# Substitutions in a minibinder against MazF

The starting design was a 68-residue minibinder modelled against a Bacteroidota/Chlorobiota group protein annotated as the toxin MazF.

Target sequence: MKSGNIVLIPLPQSDSTIKRRPALLLKQMPPFNDWLLCGISTQIQQKVDGFDRLLESDANYFPQTGLQRTSLIRLGFLAVVPKIQIIGSIGEIPDELLKELLQTLSDFIQPV

Starting binder sequence: MSLEERKREARERVERIAEETGARSARVAFLEDGPQVTLDLRLPLDAGQREAAVGWLREAAEINREFR

Folding the sequences together gives this model.
Amino acid sequence: MKSGNIVLIPLPQSDSTIKRRPALLLKQMPPFNDWLLCGISTQIQQKVDGFDRLLESDANYFPQTGLQRTSLIRLGFLAVVPKIQIIGSIGEIPDELLKELLQTLSDFIQPV
Amino acid sequence: MSLEERKREARERVERIAEETGARSARVAFLEDGPQVTLDLRLPLDAGQREAAVGWLREAAEINREFR
């Protein structure tokens, strides 16, 4: 598994059930290499322009994502999880897109 | 301090971050395989809310270290 993989994680819901949800691996965190990841949603109306990224089902790279339909990478939905909680990889995004997403997040957390 | 008390305090610290960021949620779940620390932000953030969101990263790392 590497940054840019799309994975399934167990995600507790508001009703206390646990569902397997897609997420984008962003970066391993020291010292134990836990994964920082962000959520992926099909509720595309939640998109924050200039921050979130739409993965359109007609994009050339879309088959490599493992997703079933147009989806939204939500950079504002973050999680830190140990590697053992990652169920498995279903696909990946292009390296250029990953670099853009990481730059967006980095610009967000830098002081002005 | 007992394990359950430490877990309760960790949840409270993360919930305080939700208040400071105005987030939709900030949670710690203690799964069989370890902790899972989440933050669901409500954007945009002002400068103080952004600082608190950065603080969440430190807290998440500390929780993972403590409860590994």

The binder's second strand paired with the target's backbone at Val80, Leu78 and Gly76. Its second helix and the preceding loop covered a hydrophobic surface including target Leu36, Leu78, Val80, Phe108 and Ile109. All structures and binding effects described here were computed by prediction, with none measured in a laboratory.

Each variant was built on, and compared with, the best design so far, called the template. Substituted residues always belong to the binder.

## V37P and A61V

Val37 made a backbone hydrogen bond with target Val80, while Ala61 had no steady contact. The pair was predicted to impair binding severely. No reliable pose emerged, so contacts could not show which substitution was responsible.

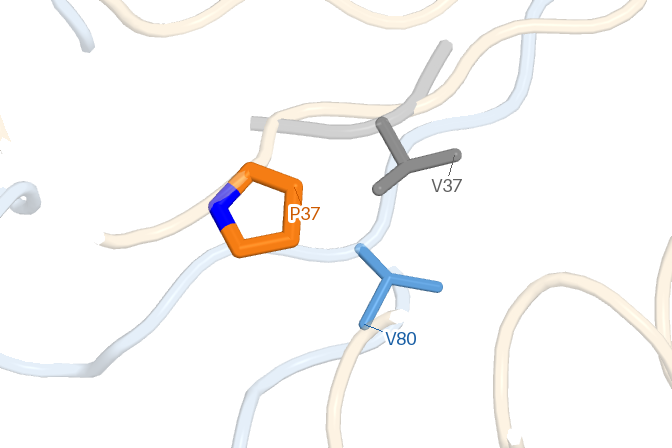
V37P near target Val80, with the variant laid onto the earlier pose (old side chain gray, new one orange, target residues blue). Only one of the repeated predictions is pictured each time, with dashes for its possible hydrogen bonds; the description keeps to bonds found in a majority of the models.

## V37L and D40W

Val37 paired with target Val80, and Asp40 formed a salt bridge with target Arg74 while touching Phe77. This variant was expected to reduce affinity. Leu37 kept the pairing and Trp40 lay against both of Asp40's partners, but that packing probably could not replace the charge attraction.

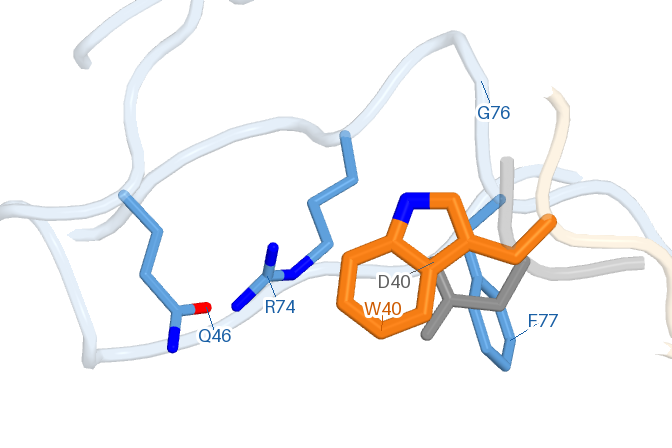
D40W with target Arg74 and Phe77.

## R27Y and L41R

Arg27 grazed target Ser14; Leu41 bonded to the backbone of target Gly76 and packed against it and Phe108. The substitutions were predicted to destabilize the complex greatly. Tyr27 only brushed target Pro12. Arg41 kept the bond without the packing, and binder Leu43 lost its hydrophobic contacts. A positive charge may have suited this greasy patch near target Arg74 poorly.

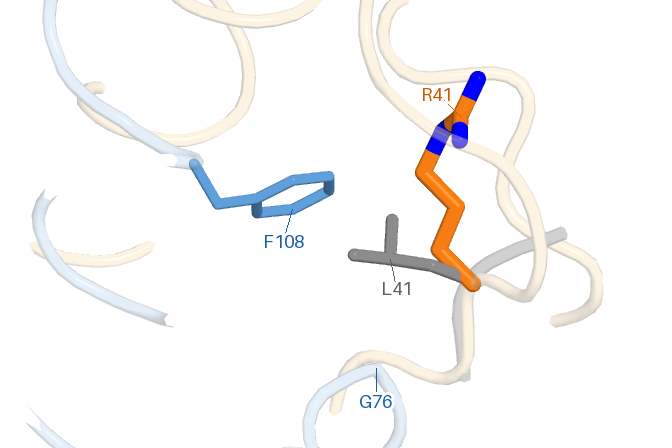
L41R with target Gly76 and Phe108.

## A53V and W56F

Ala53 made no lasting contact, and Trp56 rested on target Leu78, Ala79 and Val80. Together the substitutions were expected to enhance affinity, and both entered the template. Val53 reached target Leu78, Phe108 and Ile109, while Phe56 kept the tryptophan's partners and added Leu36. The helix probably fitted the hydrophobic surface more closely.

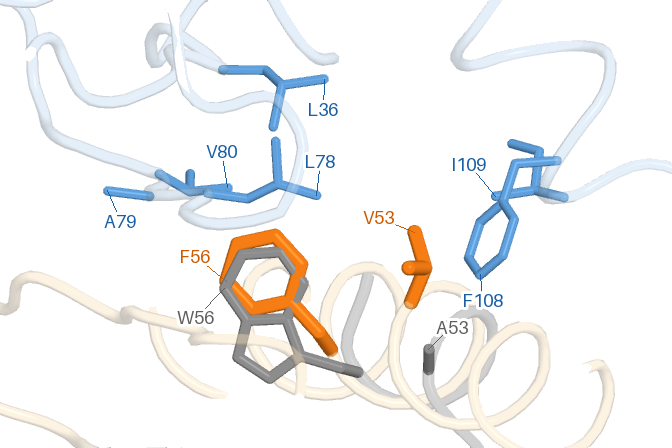
A53V and W56F with target Leu36, Leu78, Val80, Phe108 and Ile109.

## L41F and R65Y

Leu41 sat against target Gly76 and Phe108, and Arg65 skimmed target Phe32. The variant was predicted to impair binding sharply. Phe41 added contacts with target Phe51 and Arg74, and Tyr65 settled on Phe32. However, binder Leu45, Val53 and Phe56 each lost packing, so the new rings may have shifted their neighbours.

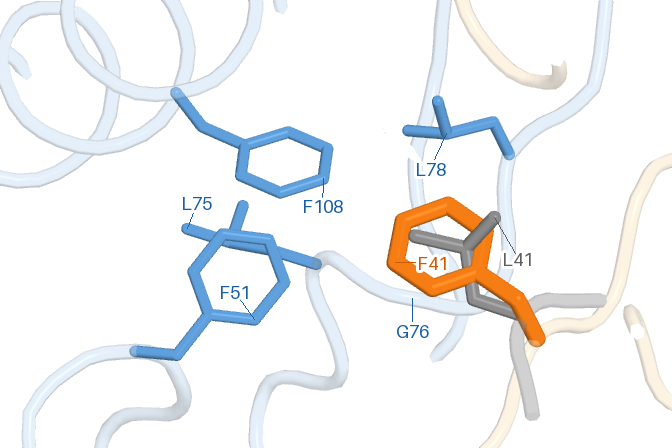
L41F with target Phe51, Gly76 and Phe108.

## L39A and R65E

Leu39 paired with the backbone of target Leu78, and Arg65 lightly touched target Phe32. Affinity was expected to fall. Ala39 retained the pairing and Glu65 packed against Phe32, which left the result largely unexplained. The leucine may have supported the binder's own fold.

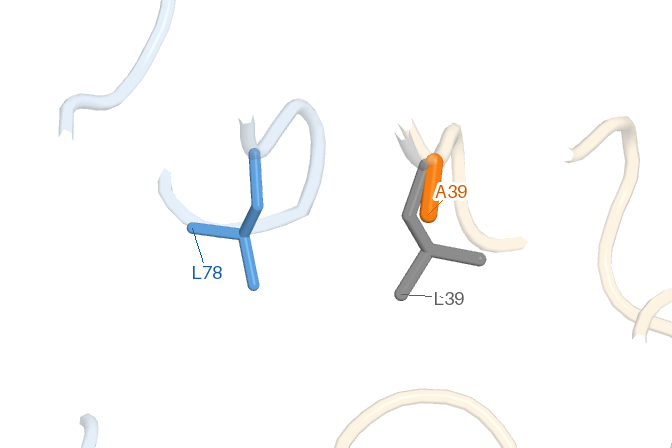
L39A with target Leu78.

## L39F and F56N

Leu39 bonded to target Leu78, while Phe56 covered target Leu36, Leu78, Ala79 and Val80. A large destabilization of the complex was predicted. Phe39 kept its bond, but Asn56 held no steady contact and binder Val37 lost its pairing. A small polar side chain probably could not cover this hydrophobic surface.

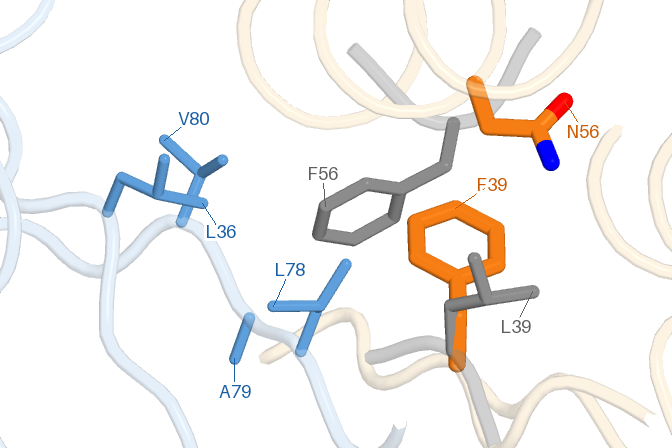
L39F and F56N with target Leu36, Leu78, Ala79 and Val80.

## F56H and L57A

Phe56 lay across the target strand from Leu78 to Val80, and both it and Leu57 touched target Leu36. These substitutions were expected to reduce affinity greatly. His56 merely grazed target Leu78, as Ala57 did Val80. A more polar ring and a shortened neighbour likely left the patch poorly buried.

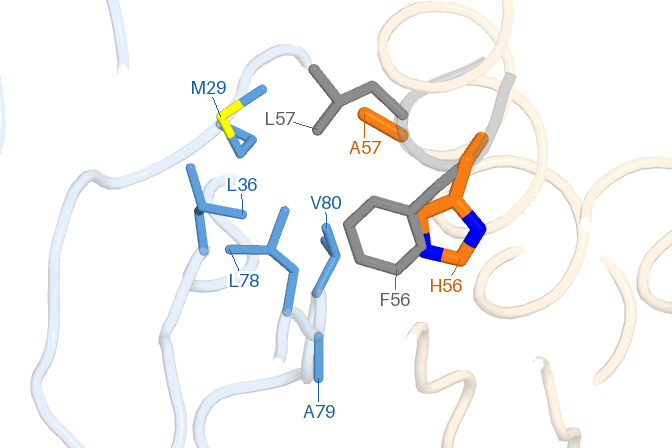
F56H and L57A with target Leu36, Leu78 and Val80.

## V37P and L43P

Val37 bonded to the backbone of target Val80, and Leu43 touched target Val48. The pair was predicted to improve binding, and both prolines joined the template. Pro37 kept the bond, presumably through its carbonyl, and also packed against Val80; Pro43 stayed on Val48. The prolines may have stiffened a suitable conformation. This cast suspicion on A61V in the earlier V37P variant, although the template had since changed.

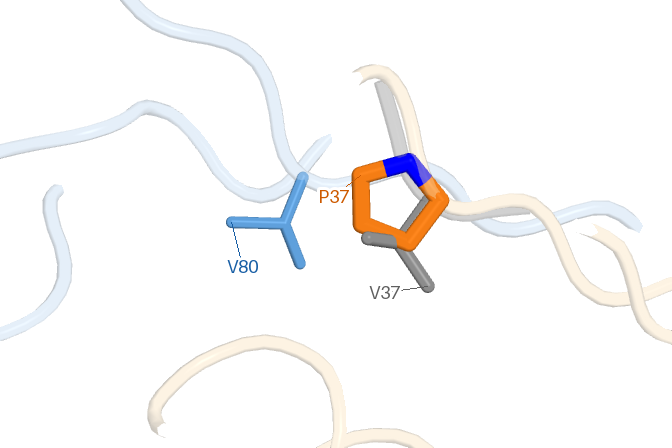
V37P with target Val80.

## F56Q and R68Q

Phe56 covered target Leu78, Ala79 and Val80; Arg68 lay on target Phe32 and formed a salt bridge with Asp34. The prediction was for severely impaired binding. Gln56 made no lasting contact, Gln68 only brushed target Pro82, and binder Pro37 came away from Val80. Losing both hydrophobic cover and a charge pair probably loosened the interface.

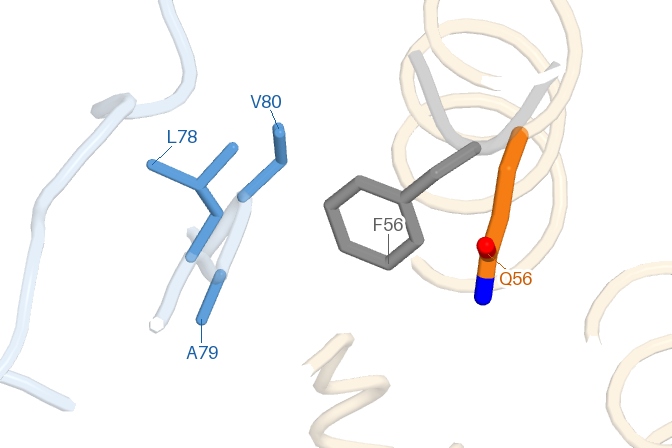
F56Q with target Leu78, Ala79 and Val80.

## D33V and A60M

Asp33 touched target Ile84, and Ala60 touched target Val80. This variant was predicted to destabilize the complex. Val33 and Met60 kept those partners and added target Gln85 and Met29, respectively, while binder Ala29 and Thr38 lost some packing. The contacts offered no clear explanation.

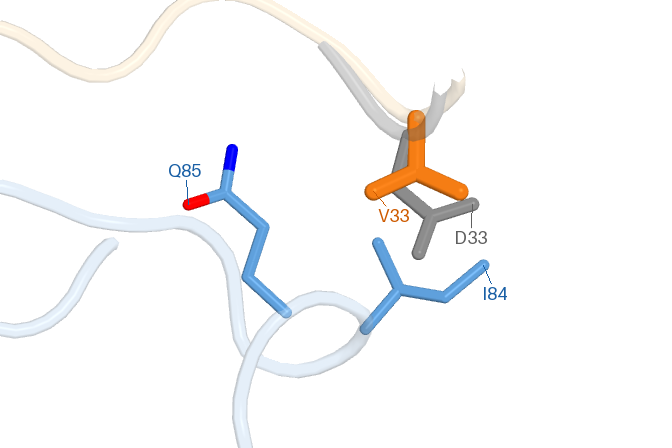
D33V with target Ile84 and Gln85.

## P37I and R50K

Pro37 bonded to and packed against target Val80. Arg50 lay on target Phe108 and Ile109, bonding to the former's backbone. Affinity was expected to stay about the same. Ile37 preserved the pairing, and Lys50 kept the packing while bonding to the backbone of target Gln110 instead. Either long, positive side chain seemed to serve.

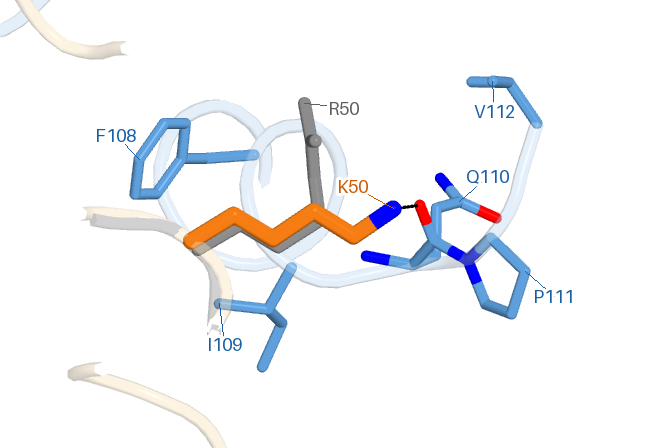
R50K with target Phe108, Ile109 and Gln110.

## L41P and L57F

Leu41 paired with target Gly76, and Leu57 now only skimmed target Leu36 and Val80. The substitutions were predicted to impair binding. Phe57 packed against target Leu36, Leu78 and Ile109, but Pro41 lost the backbone bond. Proline has no amide hydrogen to donate, which likely mattered at this end of the strand.

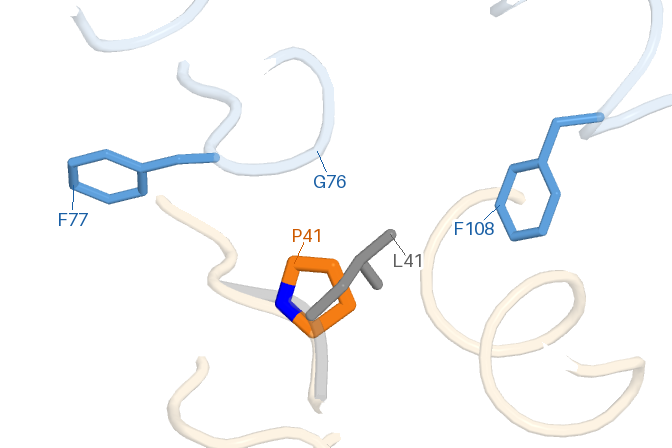
L41P with target Gly76 and Phe108.

## L39F and L45F

Leu39 paired with target Leu78, while Leu45 nestled among target Val48, Phe51 and Phe108. Reduced affinity was expected. Both phenylalanines kept these contacts, but binder Val53 lost target Leu78 and binder Phe56 lost target Ala79. The extra bulk may have nudged the helix away.

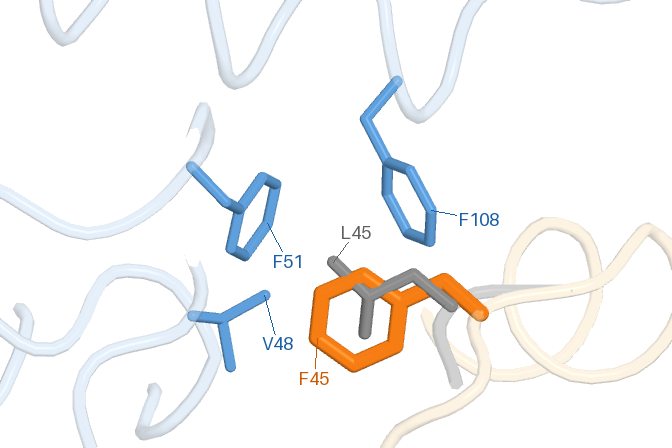
L45F with target Val48, Phe51 and Phe108.

## F56L and N64A

Phe56 spanned target Leu78 to Val80, and Asn64 hydrogen-bonded to target Asp34. The complex was predicted to be about as stable as before. Leu56 packed against Leu78 alone, and Ala64 traded the bond for contact with target Phe32. Position 56 apparently needed hydrophobicity more than an aromatic ring.

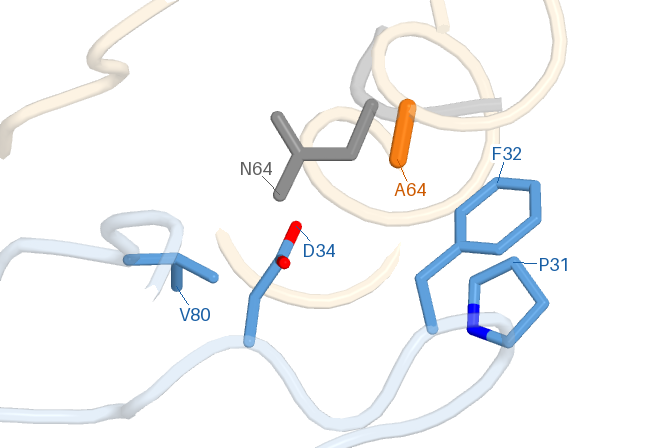
N64A with target Phe32 and Asp34.

## R50K and V53A

Arg50 and Val53 both touched target Phe108 and Ile109, with Val53 also reaching Leu78. Little change in affinity was expected. Lys50 again bonded to target Gln110, while Ala53 made only glancing contacts. Binder Val54 gained contact with Ile109, perhaps compensating, so valine at 53 did not appear essential.

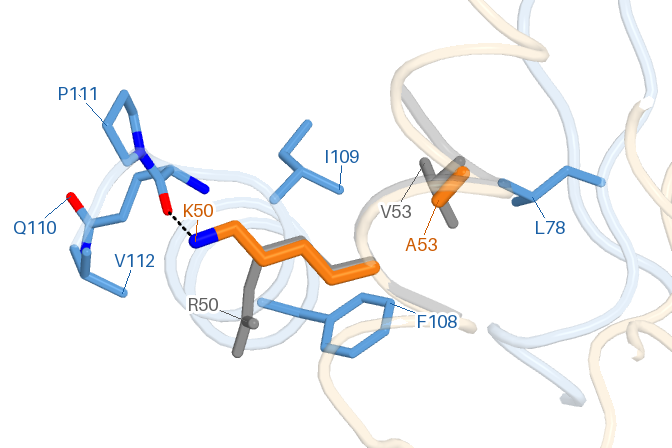
R50K and V53A with target Leu78, Phe108, Ile109 and Gln110.

## D40E and L41M

Asp40 engaged target Arg74 and Phe77, and Leu41 paired with target Gly76. Binding was predicted to be essentially unaltered. Glu40 kept the salt bridge, though not the Phe77 contact. Met41 kept the pairing and reached target Phe51 and Phe108. Preserving the charge and a flexible hydrophobic chain was probably sufficient.

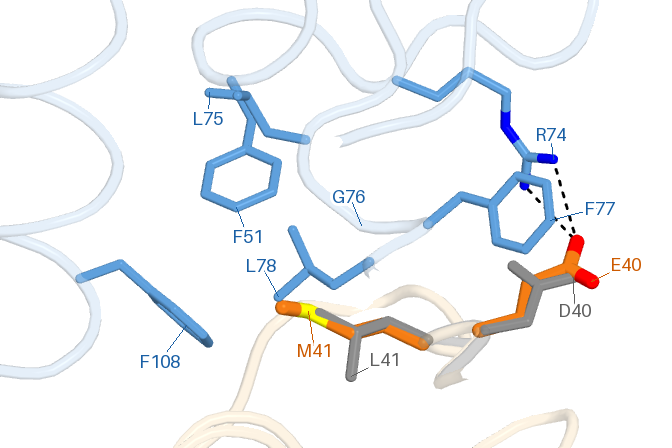
D40E and L41M with target Phe51, Arg74, Gly76 and Phe108.

## P35V and P37T

Pro35 hydrogen-bonded through its backbone to target Gln85, and Pro37 paired with and packed against target Val80. No appreciable shift in affinity was expected. Val35 lost its bond, whereas Thr37 maintained the pairing, suggesting that the backbone mattered more than the side chain at 37.

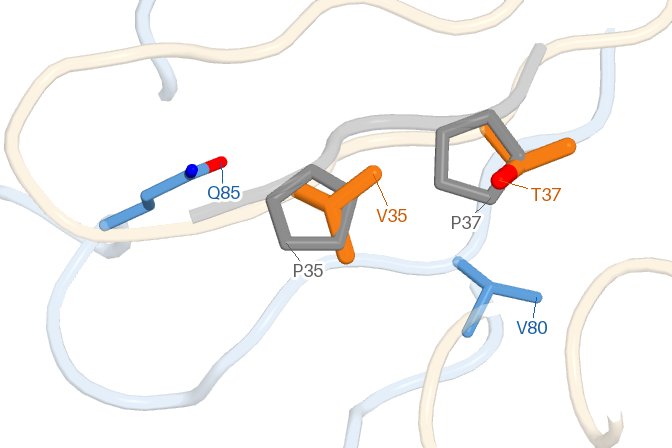
P35V and P37T with target Val80 and Gln85.

## The design with V37P, L43P, A53V and W56F

The best design carried these four substitutions. Its modelled interface was confident, and it was predicted to bind far better than the starting design.

Final binder sequence: MSLEERKREARERVERIAEETGARSARVAFLEDGPQPTLDLRPPLDAGQREAVVGFLREAAEINREFR

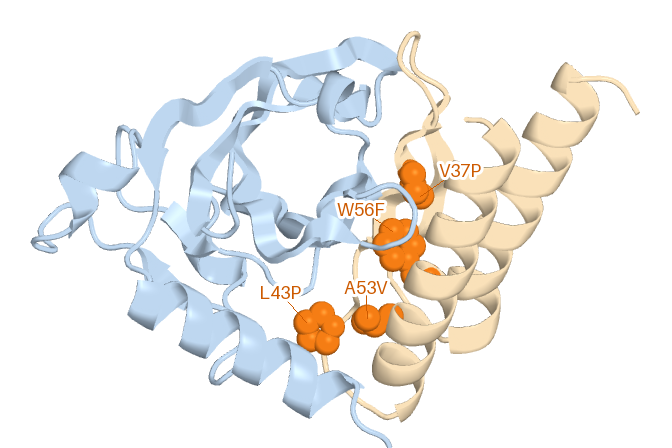
The final complex, with the target pale blue, the binder pale orange and side chains that differ from the start as orange spheres.

## What the target wants from a binder

The predictions favored a strand pairing binder positions 37, 39 and 41 with target Val80, Leu78 and Gly76. Position 37 accepted proline, valine, isoleucine or threonine. Leucine did best at 39, an acidic residue facing target Arg74 at 40, and leucine or methionine at 41.

Beside that strand, they favored hydrophobic cover: phenylalanine or leucine at binder position 56, leucine at 45, and valine or alanine at 53. Proline suited 43, and arginine or lysine at 50 reached the target's backbone near Phe108. Binder Arg68, paired with target Asp34, appeared worth keeping.

Substitutions were always tested in pairs, so individual effects remain inferences. The predictions argued most consistently against polar residues at binder position 56, and also against arginine, proline or phenylalanine at 41, removing the charge at 40, and adding bulk merely to gain contacts.